The surface this binder covers on a Tudor domain-containing protein from Streptomyces is centred on a loop between two short strands. The loop carries a leucine and a glutamine, with acidic residues on either side and a histidine and a tryptophan nearby. The binder is a 64-residue miniprotein with three helices. All structures and outcomes here are computed predictions, and none comes from an experiment.

Target sequence: MSLEPRSRWRPALAGGVAMLAGLVAGCSGATGNGTPAADRSSGQVSHWVDGATVESVAKTLHVRLPAAATEAKAAHWEGLQDDGLIMAFVLPTDEVDTFVAQLKPEQPLSLREQPLTRNTNPSTPFSHLGLPEPDLLARVREGQVCAPCEDNLNWLKVAVAQVDDRTSRVYLRGVD

Starting binder: GYSEEELEYKVEEFFRRIRRIKREKGGRLSSEELFRELKEFFEENGFDRDDMREFLFLLRRFMQ

The predicted pose of the binder on its target:
């Protein structure tokens, strides 16, 4: 029986290659799986853009903020290759359909009756704006607006949840 | 190796390097291009195995 030593990669190089491949492959939406990067980033630079405004985010998302909108909030997160944008505002419920029509979604929004039970942990959580995740709310009208969108916006999604008898909150998330 | 704080600084340096390259080429880097850049960055900075592991863990927070 031949017991000749076989050439093999040194563990250090093979280990590095495997971790790199996993990170590159994980640049999909699955990367929002709740990795606790924030726990290890005490004293870290934030990748939320300090100069981002409701106006600048709306422009990037190709969204015109309705005149009746109140409590508008927005944020811009810089990723390694793609940026994340989130925005939310409150409308009179009877103005929601006009706004949604302006977005021209690919399909009519669907009503989801129950909260989703799987936590997706997006890289751009609405908790950054002091708001709940729409996926964890009940009775949410939601859908994809576009994929791709104009001007290098990769996709845009919208969710609408009623806040009280007369008002609803619009949630927008996009990746640039 | 590097301390965690030093690795965080190195992650920021790498982040800006990739953003610059993406801007210059006008589009996303392929998986192969990104791997090449990462390998070069590790070599330039003399990362040991633990440095590479912690660096990659920290880098994940910038992935979509």
């Amino acid at each position: 029986m031949s017991l000749e030593p076989r050439s093999r990669w040194r563990p250090a190089l093979a280990g590095g290659v495997a971790m790199l491949a996993g990170l590159v492959a994980g640049c999909s939406g699955a990367t929002g799986n709740g990795t606790p990067a924030a726990d290890r980033s005490s004293g870290q630079v934030s990748h939320w853009v300090d100069g981002a405004t409701v106006e600048s985010v709306a422009k990037t998302l190709h969204v015109r903020l309705p005149a009746a909108a109140t409590e508008a909030k927005a944020a811009h997160w810089e990723g390694l290759q793609d940026d994340g944008l989130i925005m939310a505002f409150v409308l009179p419920t009877d103005e929601v359909d006009t706004f949604v029509a302006q977005l021209k979604p690919e399909q009519p929004l669907s009503l989801r009756e129950q909260p989703l039970t799987r936590n997706t942990n997006p890289s751009t959580p609405f908790s950054h704006l002091g708001l709940p995740e729409p996926d964890l709310l009940a009775r949410v009208r939601e859908g994809q607006v576009c994929a791709p969108c104009e001007d290098n916006l990769n996709w845009l999604k919208v969710a609408v949840a009623q806040v009280d008898d007369r008002t609803s909150r619009v949630y927008l998330r996009g990746v640039d | 190796g590097y301390s965690e704080e030093e690795l965080e600084y190195k992650v920021e340096e790498f982040f800006r390097r990739i953003r610059r390259i993406k801007r210059e080429k006008g589009g996303r880097l392929s998986s192969e291009e990104l791997f090449r850049e990462l390998k070069e960055f590790f070599e330039e900075n003399g990362f040991d195995r633990d440095d590479m592991r912690e660096f990659l863990f920290l880098l994940r927070r910038f992935m979509q």

At the start, binder residues F15, I18, L34, F62 and M63 gather around target L80, while the binder's R19 and R28 form salt bridges with target D83 and D82. This is the first working design. Each candidate is built on the working design and compared with it, and only an improvement replaces it.

The first candidate changes F to T at position 15, in helix 1, and predicted binding is reduced. Phenylalanine lies against target H47, E78, G79 and L80, whereas threonine reaches only L80. The binder shifts, and its F62 loses a backbone hydrogen bond to that leucine.

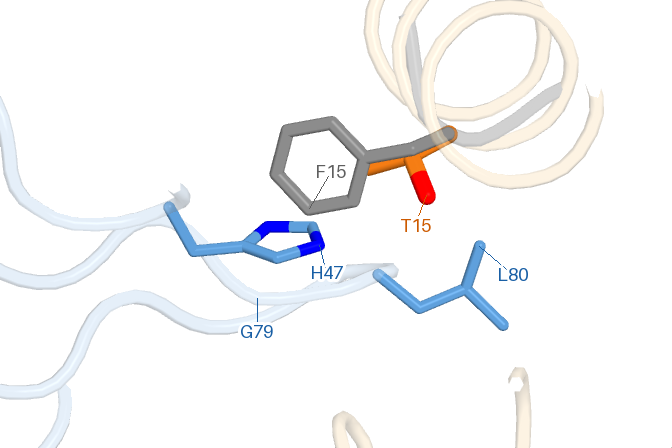
F to T at position 15, with the old side chain in gray, the new one in orange, and target H47, G79 and L80 in blue. These views use one predicted model apiece and draw its polar contacts as dashes; only those that persist from model to model count as bonds in the text.

Changing F to A at position 15 also reduces predicted binding. No reliable placement of the binder emerges, but a lone methyl group presumably cannot cover the surface that the ring does.

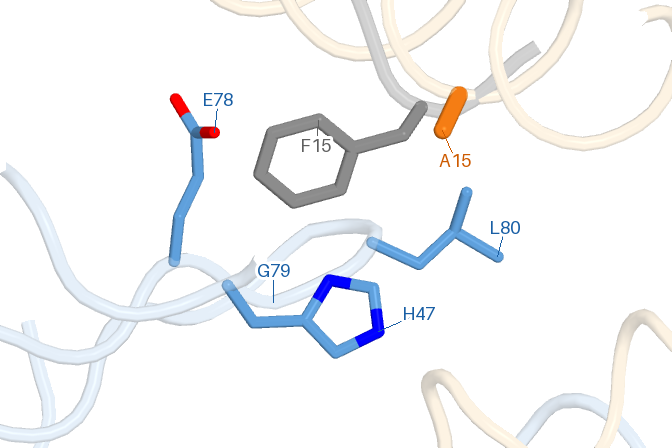
F to A at position 15, with target H47, E78, G79 and L80.

With L to M at position 29, in the loop after helix 1, predicted binding is sharply reduced. The leucine hydrogen-bonds to target Q81 through its backbone, and the variant cannot be placed with confidence. Methionine has the same backbone, so that contact does not explain the loss.

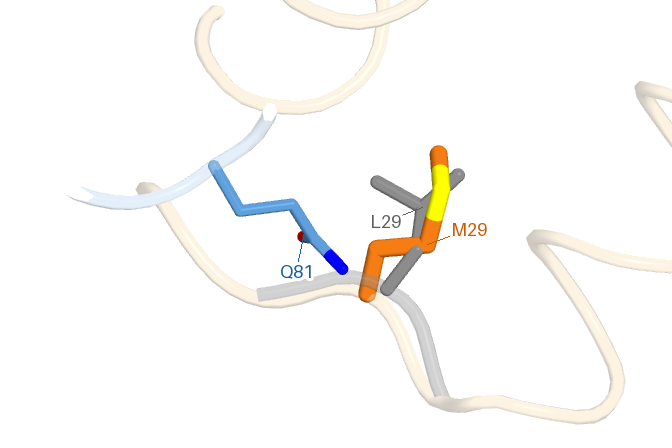
L to M at position 29, overlaid on the earlier pose beside target Q81.

Q to F at position 64, the binder's C-terminus, improves predicted binding. Glutamine touches only target W77. Phenylalanine keeps that contact and extends to target D82, D83, G84, S123, T124 and V175, suggesting that the ring fills a recess beside the loop. The edit joins the working design.

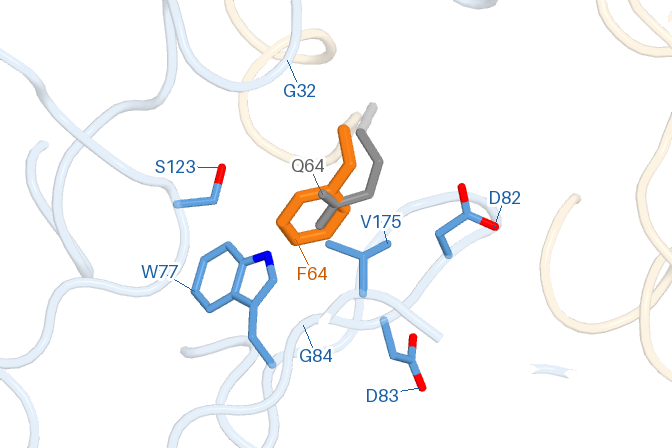
Q to F at position 64, among target residues including W77, D82, S123 and V175.

After F to R at position 15, predicted binding is essentially unchanged. Arginine still rests against target H47, G79 and L80, and forms a salt bridge with E78. Its length and charge may make up for the missing ring. The working design keeps F15.

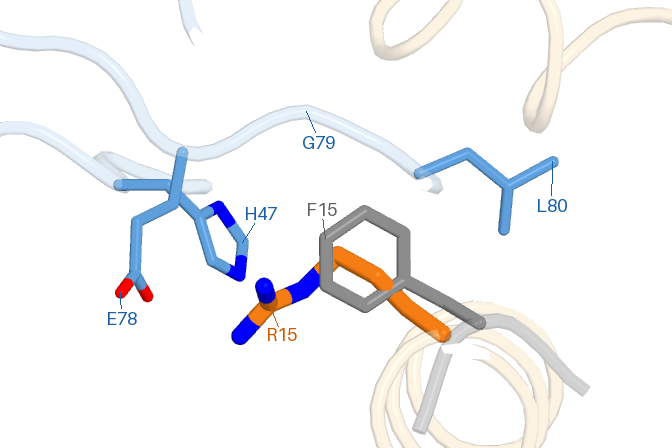
F to R at position 15, beside target H47, E78, G79 and L80.

Pairing L to S at position 29 with F to V at position 42 greatly reduces predicted binding. Beforehand, binder L29 bonds to target Q81, while F42, in helix 2, has no consistent target contact. Afterwards, the complex is too uncertain to read. Both edits remove hydrophobic bulk that may support the binder's fold.

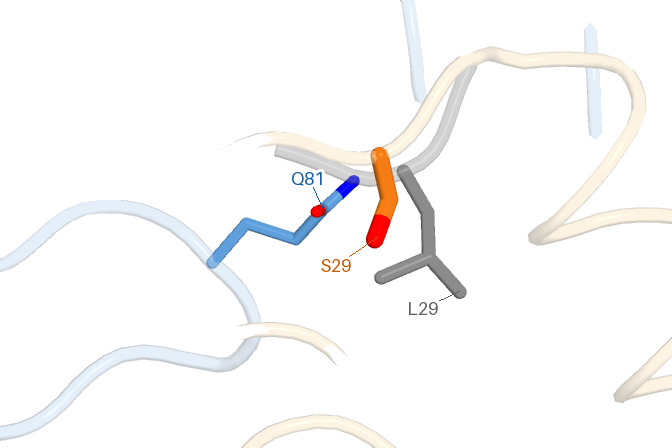
L to S at position 29, overlaid on the earlier pose near target Q81.

The next candidate combines F to Y at position 15 with R to V at position 19, and predicted binding is strongly reduced. Tyrosine gains hydrogen bonds to target H47 and the E78 backbone. Valine, a helical turn along, merely touches target E78, giving up arginine's salt bridge to D83 and hydrogen bond to the G79 backbone. Binder K22 also lets go of target Q81. Losing the arginine is a plausible cause, though the edits are not separated.

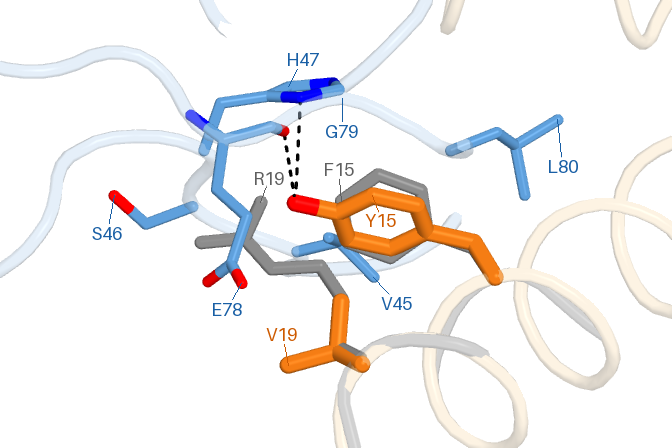
F to Y at position 15 and R to V at position 19, near target V45, H47, E78 and G79.

L to F at position 38, in helix 2, leaves predicted binding about the same. Leucine grazes target L23, while phenylalanine settles against target L20. This exchange of hydrophobic contacts seems to add little, and it is not kept.

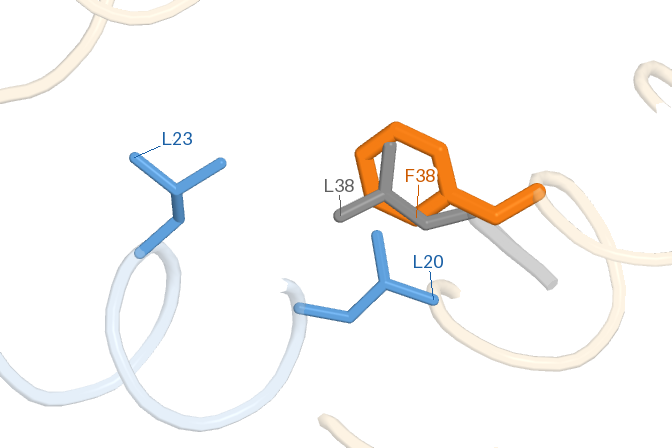
L to F at position 38, with target L20 and L23.

Making F to L at position 62 together with F to Q at position 64 has little effect on predicted binding. Leucine, in helix 3, retains the contact with target H47 and the backbone bond to L80, but not the contacts with W77 and G79. Glutamine again touches only target W77. Since undoing the earlier gain ought to cost something, the leucine may be compensating, although the contacts do not show how. Neither edit is carried forward.

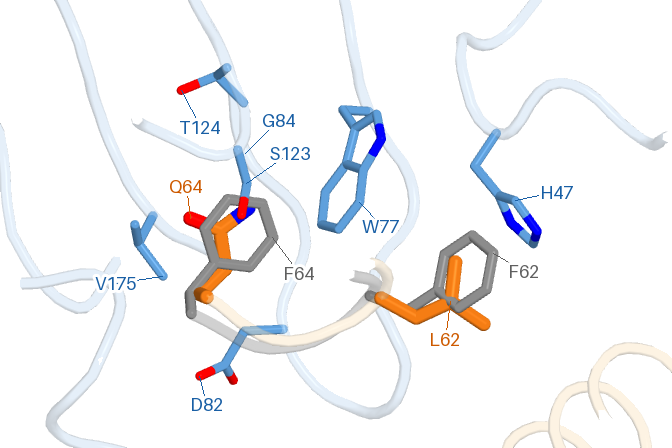
F to L at position 62 and F to Q at position 64, near target H47, W77, D82 and V175.

When the edit is F to W at position 15, predicted binding is improved. Tryptophan stays against target H47 and L80 and adds hydrogen bonding to the backbone of E78 and G79. Binder R19 now reaches the target's Q81 backbone too. The indole probably suits this spot because it offers both a broad face and an NH donor. W15 enters the working design.

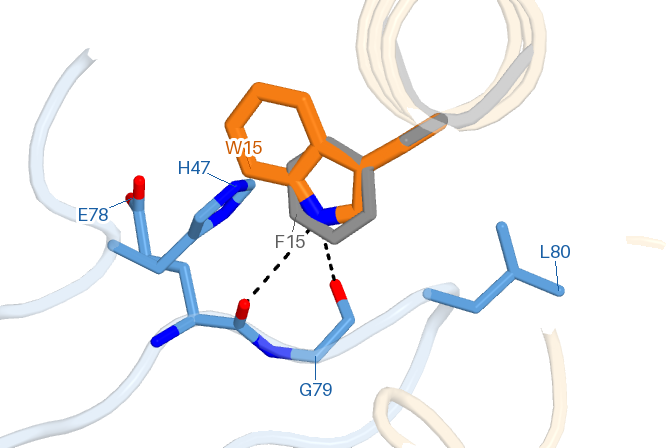
F to W at position 15, alongside target H47, E78, G79 and L80.

K to L at position 22 plus L to V at position 29 reduces predicted binding severely. Both original residues hydrogen-bond to target Q81, and the variant has no dependable pose. Leucine lacks lysine's amino group, and branched valine may strain the binder's loop, so either could be responsible.

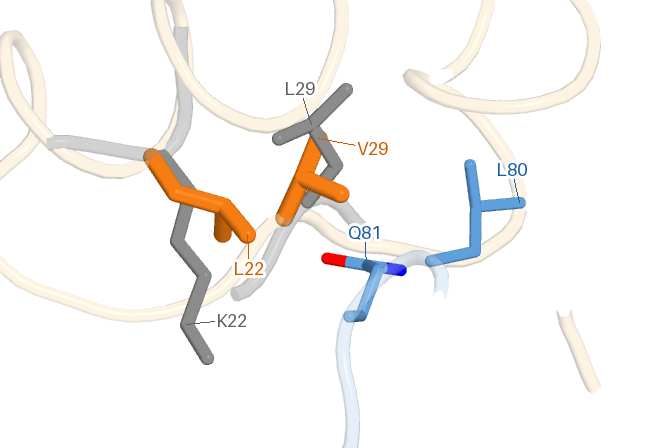
K to L at position 22 and L to V at position 29, overlaid on the earlier pose with target L80 and Q81.

With R to T at position 19, predicted binding is greatly reduced. In the working design, arginine forms salt bridges with target E78 and D83 and hydrogen bonds to the backbone of G79 and Q81. Threonine makes no lasting contact. This single edit suggests that the acidic loop needs arginine's reach and positive charge.

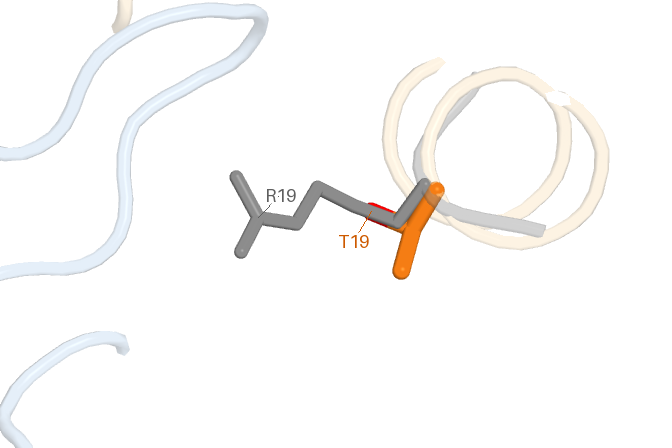
R to T at position 19, with no target residue close enough to be drawn.

A candidate carrying E to Y at position 5 and R to Y at position 61 shows much reduced predicted binding. Position 5 loses a glancing contact with target S42. Binder Y61 preserves the backbone bond to target S123 and adds contact with target L3, while binder F62 slips off target G79. These small changes do not account for so large a drop.

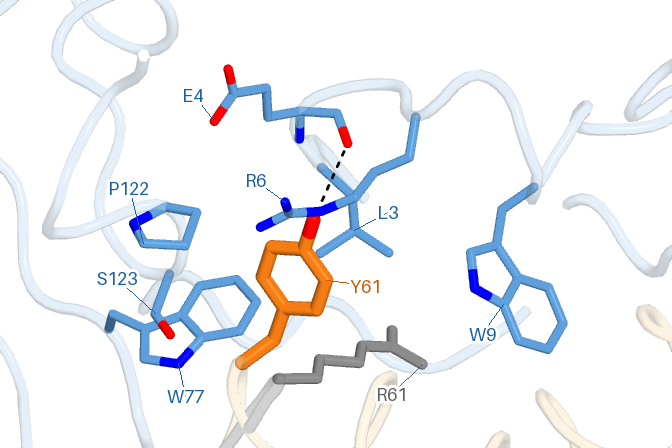
R to Y at position 61, with target residues including L3, W77 and S123.

Together, E to N at position 8 and I to W at position 18 sharply reduce predicted binding. Position 8 no longer brushes target S42. Tryptophan touches target L80 as isoleucine does, and adds a hydrogen bond to its backbone. However, binder E12 loses target H47, and binder F14 loses target L80. The bulky ring may be pushing helix 1 out of place.

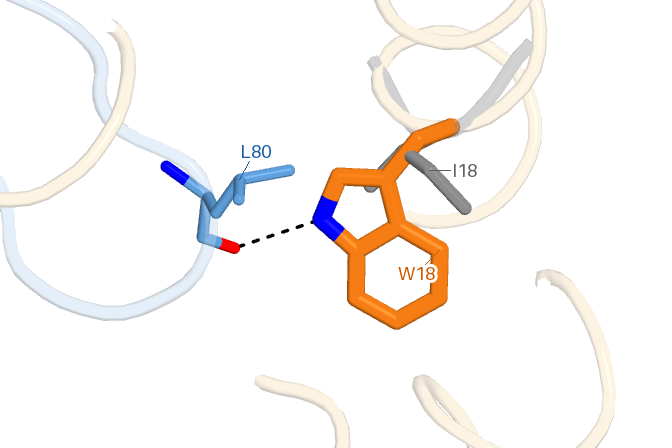
I to W at position 18, next to target L80.

For E to Y at position 4 with F to W at position 62, predicted binding is reduced. Neither residue at position 4 holds a target contact here. Tryptophan keeps target H47, W77 and the backbone bond to L80, but no longer nestles against G79 and L80. It may be too large for the site.

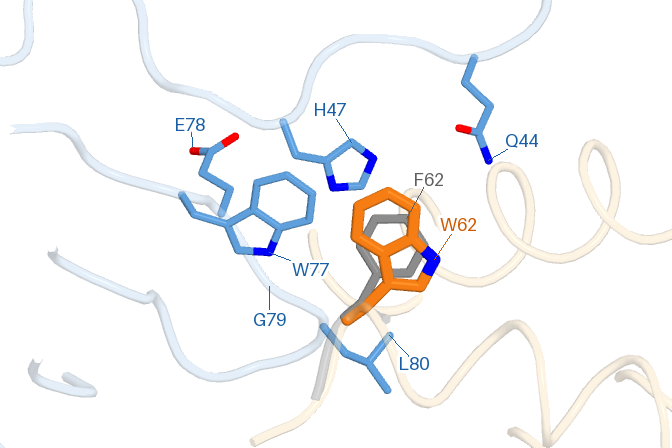
F to W at position 62, near target H47, W77, G79 and L80.

Combining M to D at position 52 with F to L at position 62, both in helix 3, improves predicted binding. Methionine has no regular target partner, whereas aspartate forms a salt bridge with target R10. Leucine gives up target G79 but retains H47, W77 and L80. As the binder shifts, its E8 pairs with target R40 and its F64 leaves target S123. The new charge pairs may help, but neither edit can be credited alone. Both are kept.

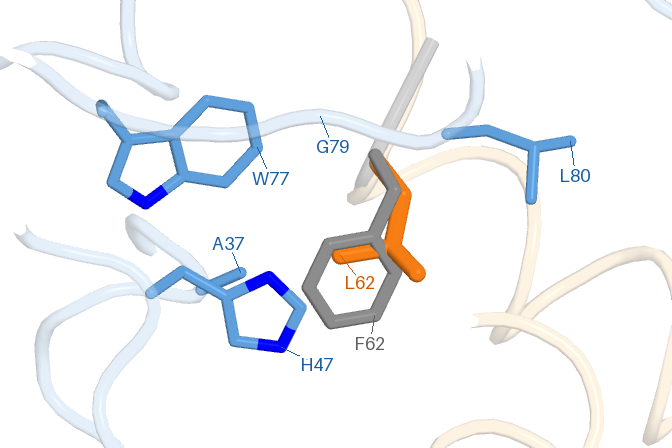
F to L at position 62, with target H47, W77, G79 and L80.

That candidate is the best overall. It differs from the starting binder by W15, D52, L62 and F64, its predicted binding is greatly improved over the start, and its interface is modelled with confidence.

Final binder: GYSEEELEYKVEEFWRRIRRIKREKGGRLSSEELFRELKEFFEENGFDRDDDREFLFLLRRLMF

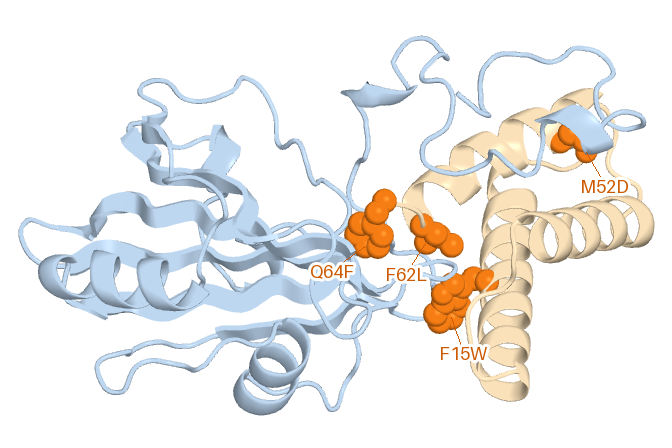
The whole final complex, with the target in pale blue, the binder in pale orange and side chains that differ from the start as orange spheres.

The predictions favor a binder that surrounds target L80 with hydrophobic side chains and offers hydrogen bonds to the backbone around it. On the binder, position 15 needs a large side chain, with tryptophan the best tried, and position 19 favors arginine facing target E78 and D83. Phenylalanine at position 64 suits the recess by target W77. Leucine at position 62 and aspartate at position 52, opposite target R10, are favored as a pair.

The predictions argue against small residues at binder positions 15 and 19, and against replacing binder L29, since every candidate that does so loses a reliable pose. Tryptophan at position 18 or 62, tyrosine at position 5 or 61 and removal of binder K22 also look risky, although that evidence comes only from paired edits.